Client: My target is a thiol-disulfide isomerase from the FCB group, possibly just one domain of it: MVLFFSVSLLGCKSTSDNLSWKENLDEALKTAQLENKTVLVNFTGSDWCIWCKRLNEEVFSKPEFAEYAEKNLVLVKIDFPREKEQTQETKFYNQQLAAQYKIEGYPTIVLLRKDGSQLGVTGYQEGGATSYVQHLQSFK

My starting antibody Fv is: VH: EVKLVESGGGLVKPGGSLKLSCAASGFTVSDYWMSWVRQSPEKRLEWVAEVYPGGGVTYYPDTVTGRFTISRDNAKNILYLEMSSLRSEDTAMYYCTRDRVIVVSERGFAYWGQGTLVTVSA VL: DILLTQSPASLSASVGETVTITCRASENIFKYLAWYQQKQGKSPQLLVYNADSLAEGVPSRFSGSGSDTQFSLKINTLQPEDFGTYYCQHFYGFHSTFGGGTKLEIK

The predicted pose of the binder on its target:
Amino acid sequence: MVLFFSVSLLGCKSTSDNLSWKENLDEALKTAQLENKTVLVNFTGSDWCIWCKRLNEEVFSKPEFAEYAEKNLVLVKIDFPREKEQTQETKFYNQQLAAQYKIEGYPTIVLLRKDGSQLGVTGYQEGGATSYVQHLQSFK
Amino acid sequence: EVKLVESGGGLVKPGGSLKLSCAASGFTVSDYWMSWVRQSPEKRLEWVAEVYPGGGVTYYPDTVTGRFTISRDNAKNILYLEMSSLRSEDTAMYYCTRDRVIVVSERGFAYWGQGTLVTVSA
Amino acid sequence: DILLTQSPASLSASVGETVTITCRASENIFKYLAWYQQKQGKSPQLLVYNADSLAEGVPSRFSGSGSDTQFSLKINTLQPEDFGTYYCQHFYGFHSTFGGGTKLEIK
Repeated sequence: MVLFFSVSLLGCKSTSDNLSWKENLDEALKTAQLENKTVLVNFTGSDWCIWCKRLNEEVFSKPEFAEYAEKNLVLVKIDFPREKEQTQETKFYNQQLAAQYKIEGYPTIVLLRKDGSQLGVTGYQEGGATSYVQHLQSFK
Repeated sequence: EVKLVESGGGLVKPGGSLKLSCAASGFTVSDYWMSWVRQSPEKRLEWVAEVYPGGGVTYYPDTVTGRFTISRDNAKNILYLEMSSLRSEDTAMYYCTRDRVIVVSERGFAYWGQGTLVTVSA
Repeated sequence: DILLTQSPASLSASVGETVTITCRASENIFKYLAWYQQKQGKSPQLLVYNADSLAEGVPSRFSGSGSDTQFSLKINTLQPEDFGTYYCQHFYGFHSTFGGGTKLEIK
């Protein structure tokens, strides 16, 4: 069924849907070392944080970000939900990372070099995905 | 080569104060979890202070909270332990340690100094 | 605080034997557990991290296993240099603790 294959393909085509957000920073650093990439850590509140949702809508969901990220970044999402359930292990893991990077508000974006050293810290920025990619590049 | 060298131990009276130093080489102290671990005369190990990489958040067990302070001098690459209101039960060999990693999973104290002895006695 | 209970407290074994030391946690610590060896007069040395991963330079006759609340350190084909005291330590939560130790004596 030619239309059948097309329907499945049509339903899945989105550049932003292909981005892999890891939940484990240690795994991300191993990948970044192998692929010679920067790690982007998104400290977020997925079900309550308005500015986090705007960052997703205006930047992370956009093809311009996806193209940059696929070549240059390993993406990590560290979530602090209010309604969504998390295991105690995940809560502990995320709380320790927040302590390590002194996270005081959301969203906080931490850029790490592949060796785990901190390259920069930023947050929500107006201007859309192309402008945000340029902003991320300024931390080099 | 990673090296840790403790100093500043000695004999001190109960209620006294002491400041331990750990000179680090082969890495930057602010990049790793750094800790102080003590070993009692009975050979029990107790973690007594840690400082997180980067931002430098600190944690202590209840046995020493309010009496011990861990700190870093990043320019000199030295870790410190300031101890006050010392008690006889604080008598121990004090080790400086560095973790193997800089993130929360897969932790382990991969590097230890040789220790510095603190004796609290009247 | 999470209590780590090691057993046995002491153990004697012959060269060439296989021995197993256990560490039990009072709460679920997942795989956040390390093992150390301390030889007489020396600082502890890391053997195992993350419950079952060998630290750099550690002979393959050492192995760790377990998760959650039950953990083991196994030493295959015991060598004379393996005598000493073995400690477990957890890294779950903000207050890390050590086990009480297991003294291994070689016959």

Where do they meet?

Consultant: Mostly on the target's helices, at Asp26 and from Gln88 to Gln100, with Lys102 in a loop. Numbering is sequential along each chain. I label binder residues heavy or light; the rest are the target's. Every structure and outcome here is computed, not measured.

Client: Would heavy Y52G with light F30Q and light Y92V disrupt binding?

Consultant: Yes, predicted binding falls sharply. In the starting design, our current lead, heavy Tyr52 hydrogen-bonds to Gln96 and rests against Ala99 and Gln100, light Phe30 lies on Glu89, and light Tyr92 on Phe92. The variant has no reliable pose. Removing these aromatic rings probably costs too much contact surface, though no single edit can be blamed.

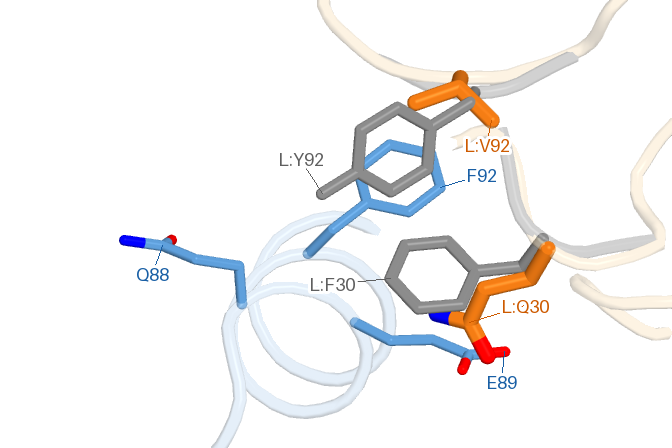
Light Y92V and F30Q laid onto the earlier pose near Gln88, Glu89 and Phe92, with old side chains gray, new ones orange and target residues blue. Here and below, any dashes link polar atoms that lie close in one sampled model; some don't hold up in repeat predictions, and the text doesn't count them.

Client: Is heavy Y52F with light Y92S worse than the current lead?

Consultant: Yes, it is predicted to be far worse, and its placement is uncertain. Heavy Phe52 lacks a hydroxyl to offer Gln96, and light Ser92 has no ring to lay against Phe92. Either loss could matter.

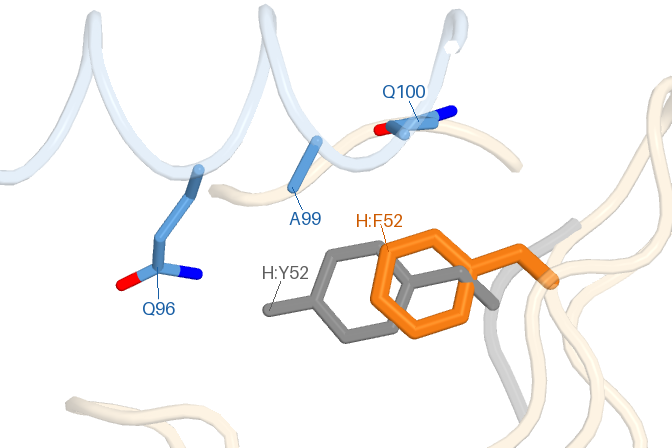
Heavy Y52F beside Gln96, Ala99 and Gln100.

Client: Can I order light F30R without worrying about losing binding?

Consultant: No, expect a large drop. Light Phe30 sits against Glu89, so arginine might seem a natural salt-bridge partner, yet no dependable complex emerges. I infer that the flat ring suits this spot better than a flexible, charged chain.

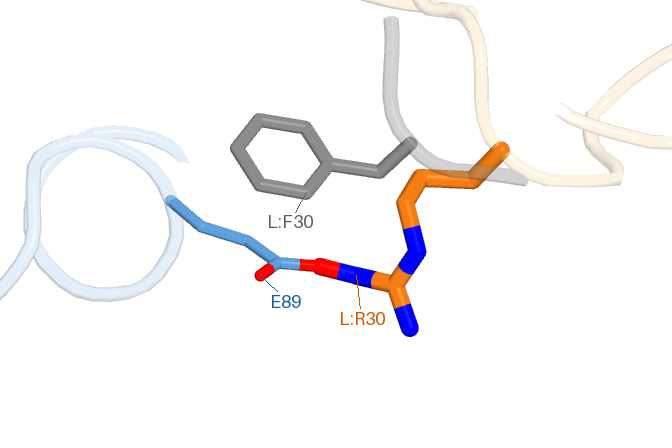
Light F30R beside Glu89.

Client: In deciding what to keep, should I expect weaker binding from heavy Y52W, heavy S105K and light Y32D together?

Consultant: Yes, much weaker in the prediction, with no settled pose. The edits replace hydrogen-bonding side chains: heavy Tyr52 at Gln96, heavy Ser105 at Asp26 and light Tyr32 at Glu89. Tryptophan may crowd its site and aspartate may repel Glu89, but the effects cannot be separated.

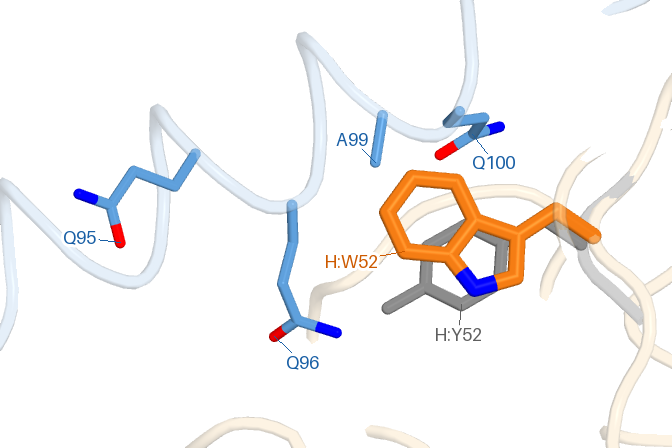
Heavy Y52W laid onto the earlier pose near Gln95, Gln96, Ala99 and Gln100.

Client: Does combining heavy Y52L, heavy V104Q and light G93T gain or lose affinity?

Consultant: It loses a great deal of predicted affinity and cannot be placed with confidence. Heavy Val104 nestles against Tyr93, Gln96 and Leu97, where a longer, polar glutamine may fit poorly. Heavy Leu52 cannot make tyrosine's hydrogen bond, and light Thr93 adds bulk where glycine only grazes Phe92 and Gln96.

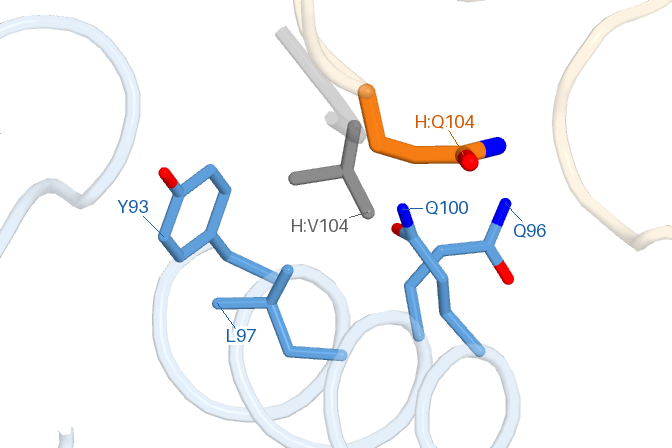
Heavy V104Q among Tyr93, Gln96, Leu97 and Gln100.

Client: Would heavy V57T disrupt binding?

Consultant: No, it enhances predicted binding and becomes the current lead. Valine touches Ala99 and Lys102. The similarly shaped threonine gives up Lys102 but stays against Ala99 and hydrogen-bonds to its backbone, which plausibly explains the gain. Heavy Tyr59 also meets Ala99 now.

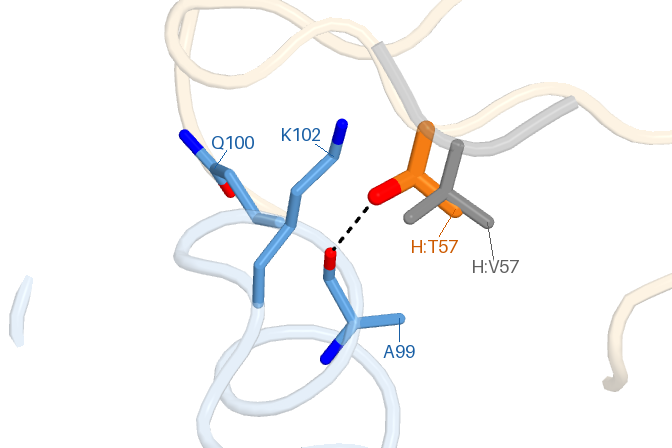
Heavy V57T near Ala99, Gln100 and Lys102.

Client: Is heavy S105L with light Y92W worse than the current lead?

Consultant: No, it is predicted to be better, so both edits carry forward. Heavy Leu105 gives up serine's side-chain hydrogen bond to Asp26, but bonds there through its backbone and presses against Asp26 and Tyr93. Light Trp92 reaches beyond Phe92 to Gln88 and Glu89. Light Gly93 gains a backbone hydrogen bond to Gln96, while light Tyr32 loses its packing on Glu89. Broader nonpolar contact may be the benefit, from either edit or both.

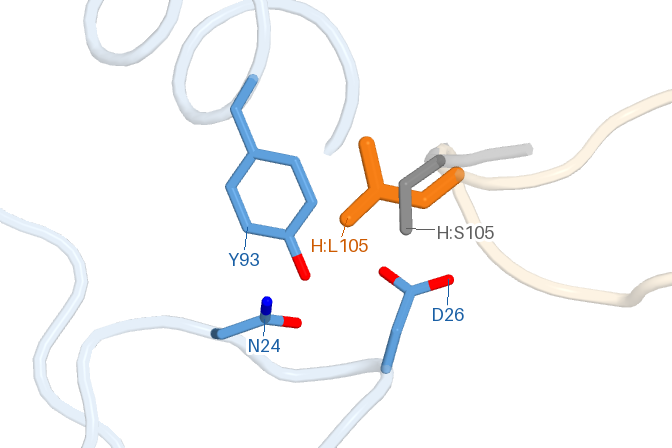
Heavy S105L near Asn24, Asp26 and Tyr93.

Client: Can I order heavy T57S without risking binding?

Consultant: No, binding likely drops. Serine keeps the hydrogen bond to Ala99's backbone but no longer packs against that residue, although light Phe30 picks up Gln88. Valine offers only packing and serine only the bond, so threonine seems to do best by supplying both.

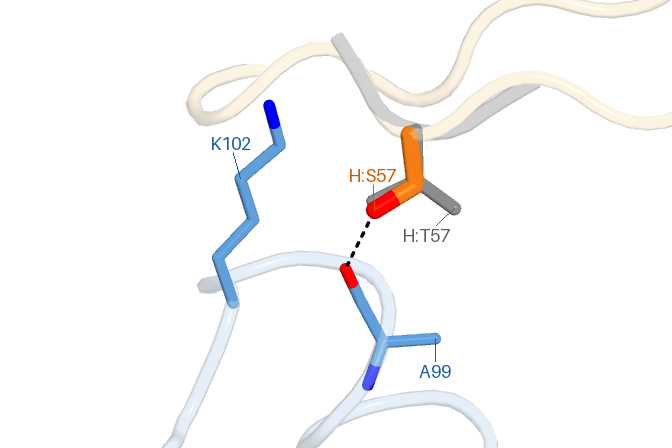
Heavy T57S near Ala99 and Lys102.

Client: Should heavy D31S with heavy A110L bind worse than what we are keeping?

Consultant: No, it should bind better, and it becomes the current lead. Neither position touches the target consistently, before or after, so the contacts do not explain this. An effect on loop shape is only a guess.

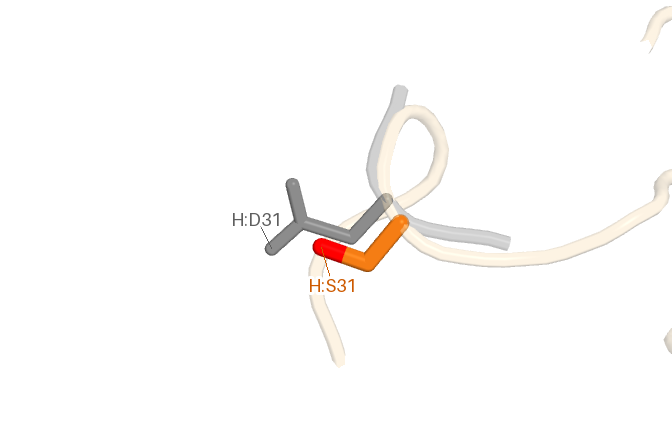
Heavy D31S, with no target residue close enough to draw.

Client: Does light F94E gain or lose affinity?

Consultant: Predicted affinity falls steeply. The ring lies across Gln95 and Gln96, whereas glutamate finds no lasting contact. Heavy Thr57 also loses its packing on Ala99, light Tyr32 leaves Phe92, and light Gly93 loses its bond to Gln96. The ring apparently helps seat the surrounding interface.

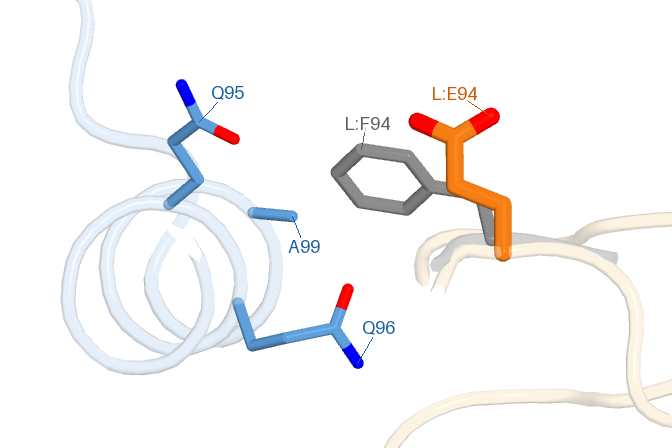
Light F94E near Gln95, Gln96 and Ala99.

Client: Would heavy Y59I, V101T and I102T together disrupt binding?

Consultant: No, predicted binding improves, and all three join the current lead. Heavy Ile59 loses tyrosine's faint touch on Ala99, and heavy position 101 stays out of steady contact. Heavy Thr102 merely brushes Asp26, giving up isoleucine's backbone bond to Gln100 and contact with Gly116.

Elsewhere, heavy Leu105 gains Phe92 and light Phe94 gains Ala99, while heavy Val104 leaves Leu97, light Tyr32 leaves Phe92, and light Gly93 loses its Gln96 bond. That mixed exchange gives no clear reason for the improvement.

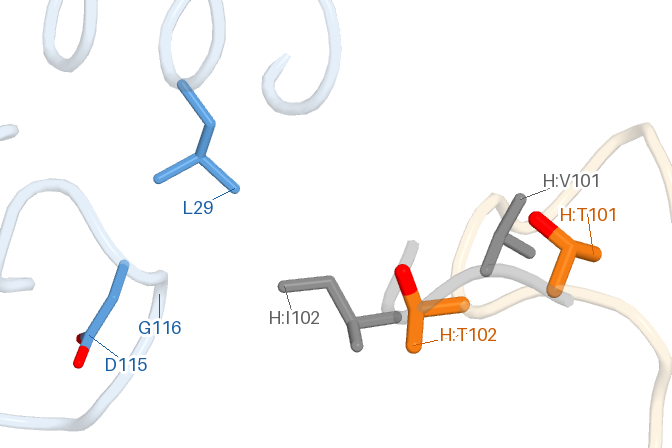
Heavy I102T and V101T near Leu29, Asp115 and Gly116.

Client: Is heavy T57Y with heavy T102H worse than the current lead?

Consultant: Yes, far worse by prediction. Heavy Tyr57 still touches Ala99 but loses the hydrogen bond to its backbone. Heavy His102 trades a slight touch on Asp26 for glancing ones on Leu29, Gln100 and Asp115. Heavy Glu106 also ends up near the like-charged Asp26. The lost bond and that repulsion could both contribute.

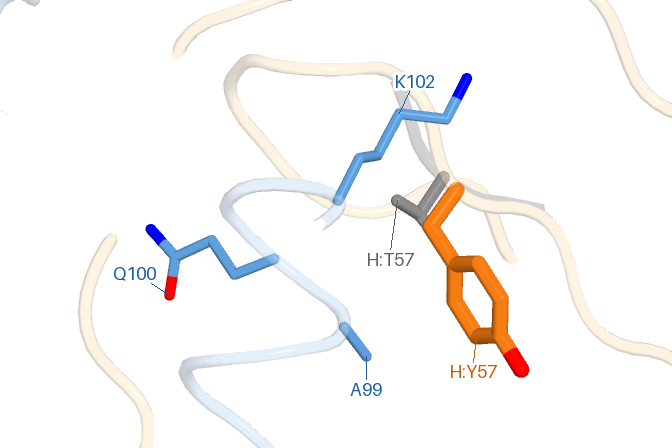
Heavy T57Y near Ala99, Gln100 and Lys102.

Client: Can I safely order heavy Y52L with heavy T57Q and light F94N?

Consultant: No, binding likely drops severely, and no trustworthy pose appears. Heavy Tyr52 and Thr57 supply hydrogen bonds to Gln96 and Ala99, and light Phe94 covers Gln95, Gln96 and Ala99. Replacing them together probably undoes the grip on this stretch of helix.

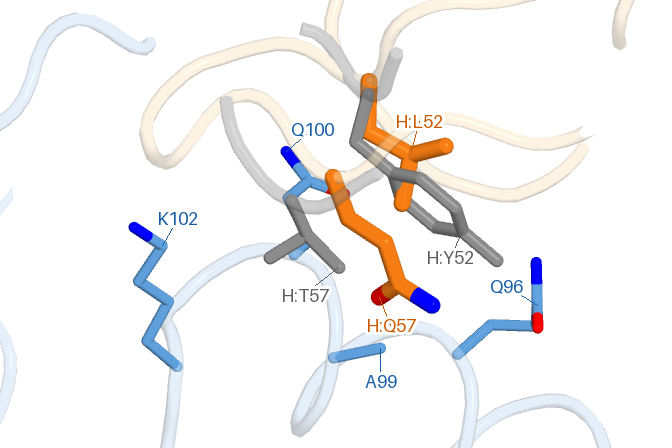
Heavy Y52L and T57Q near Gln96, Ala99, Gln100 and Lys102.

Client: For our shortlist, should heavy V104P with light F30Q bind worse than the current lead?

Consultant: Yes, it is expected to bind much worse. Proline keeps valine's contacts with Tyr93 and Gln96 and adds Leu97. Heavy Gly55 also gains a backbone bond to Gln100, and heavy Val103 reaches Leu25. But light Gln30 only skims Glu89, where phenylalanine covers both Gln88 and Glu89. Losing that ring is a plausible cause, as with light F30R, though proline may also strain its loop.

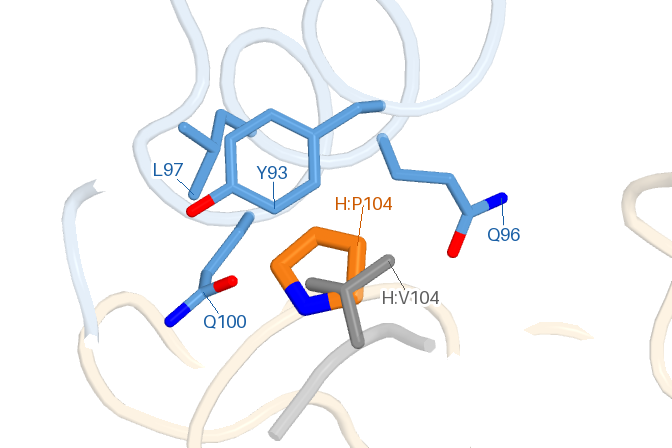
Heavy V104P among Tyr93, Gln96, Leu97 and Gln100.

Client: Does heavy G55S gain or lose affinity?

Consultant: It loses predicted affinity. Serine keeps glycine's backbone hydrogen bond to Lys102, packs against that residue and adds a bond to Gln100's backbone. Those contacts do not explain a loss; perhaps the loop needs glycine's backbone freedom.

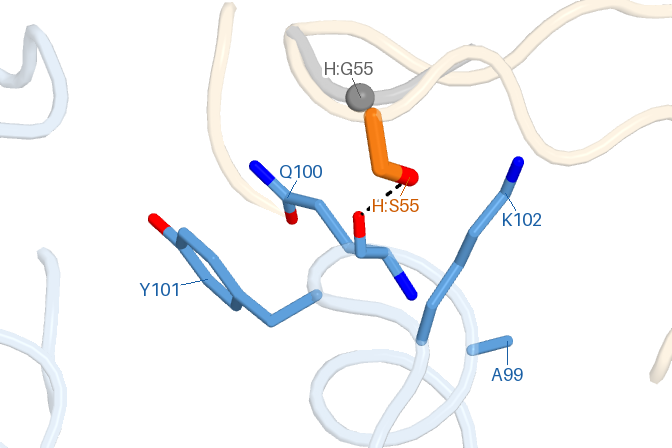
Heavy G55S near Ala99, Gln100, Tyr101 and Lys102.

Client: Which design comes out best overall?

Consultant: The one carrying heavy D31S, V57T, Y59I, V101T, I102T, S105L and A110L, plus light Y92W. It is predicted to bind far better than the start, with a confidently modelled interface: VH: EVKLVESGGGLVKPGGSLKLSCAASGFTVSSYWMSWVRQSPEKRLEWVAEVYPGGGTTIYPDTVTGRFTISRDNAKNILYLEMSSLRSEDTAMYYCTRDRTTVVLERGFLYWGQGTLVTVSA VL: DILLTQSPASLSASVGETVTITCRASENIFKYLAWYQQKQGKSPQLLVYNADSLAEGVPSRFSGSGSDTQFSLKINTLQPEDFGTYYCQHFWGFHSTFGGGTKLEIK

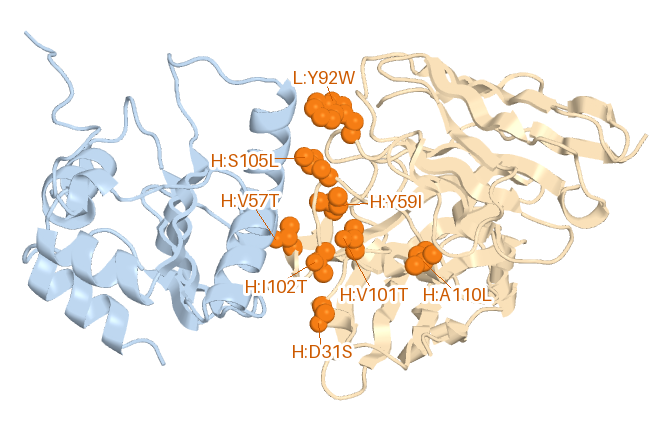
The whole final complex, with the target pale blue, the binder pale orange and side chains that differ from the start as orange spheres.

Client: So what does this target want from a binder?

Consultant: The predictions favor aromatic rings along the helical face: light Phe30 and Trp92 over Gln88 and Glu89, with light Trp92 also on Phe92, and light Phe94 across Gln95, Gln96 and Ala99. Heavy Tyr52 and light Tyr32 add hydrogen bonds to Gln96 and Glu89, while nonpolar heavy Val103, Val104 and Leu105 between them cover Asp26, Phe92, Tyr93 and Gln96. Near Ala99 and Lys102, the preference is threonine at heavy 57 and glycine at heavy 55.

They disfavor charged replacements for light Phe30 or Phe94, and serine at heavy 55 or 57. Every variant replacing heavy Tyr52, heavy Val104 or light Tyr32 also fares badly, though always alongside other edits. Avoid choosing an edit merely because it offers an opposite charge or an extra hydrogen bond.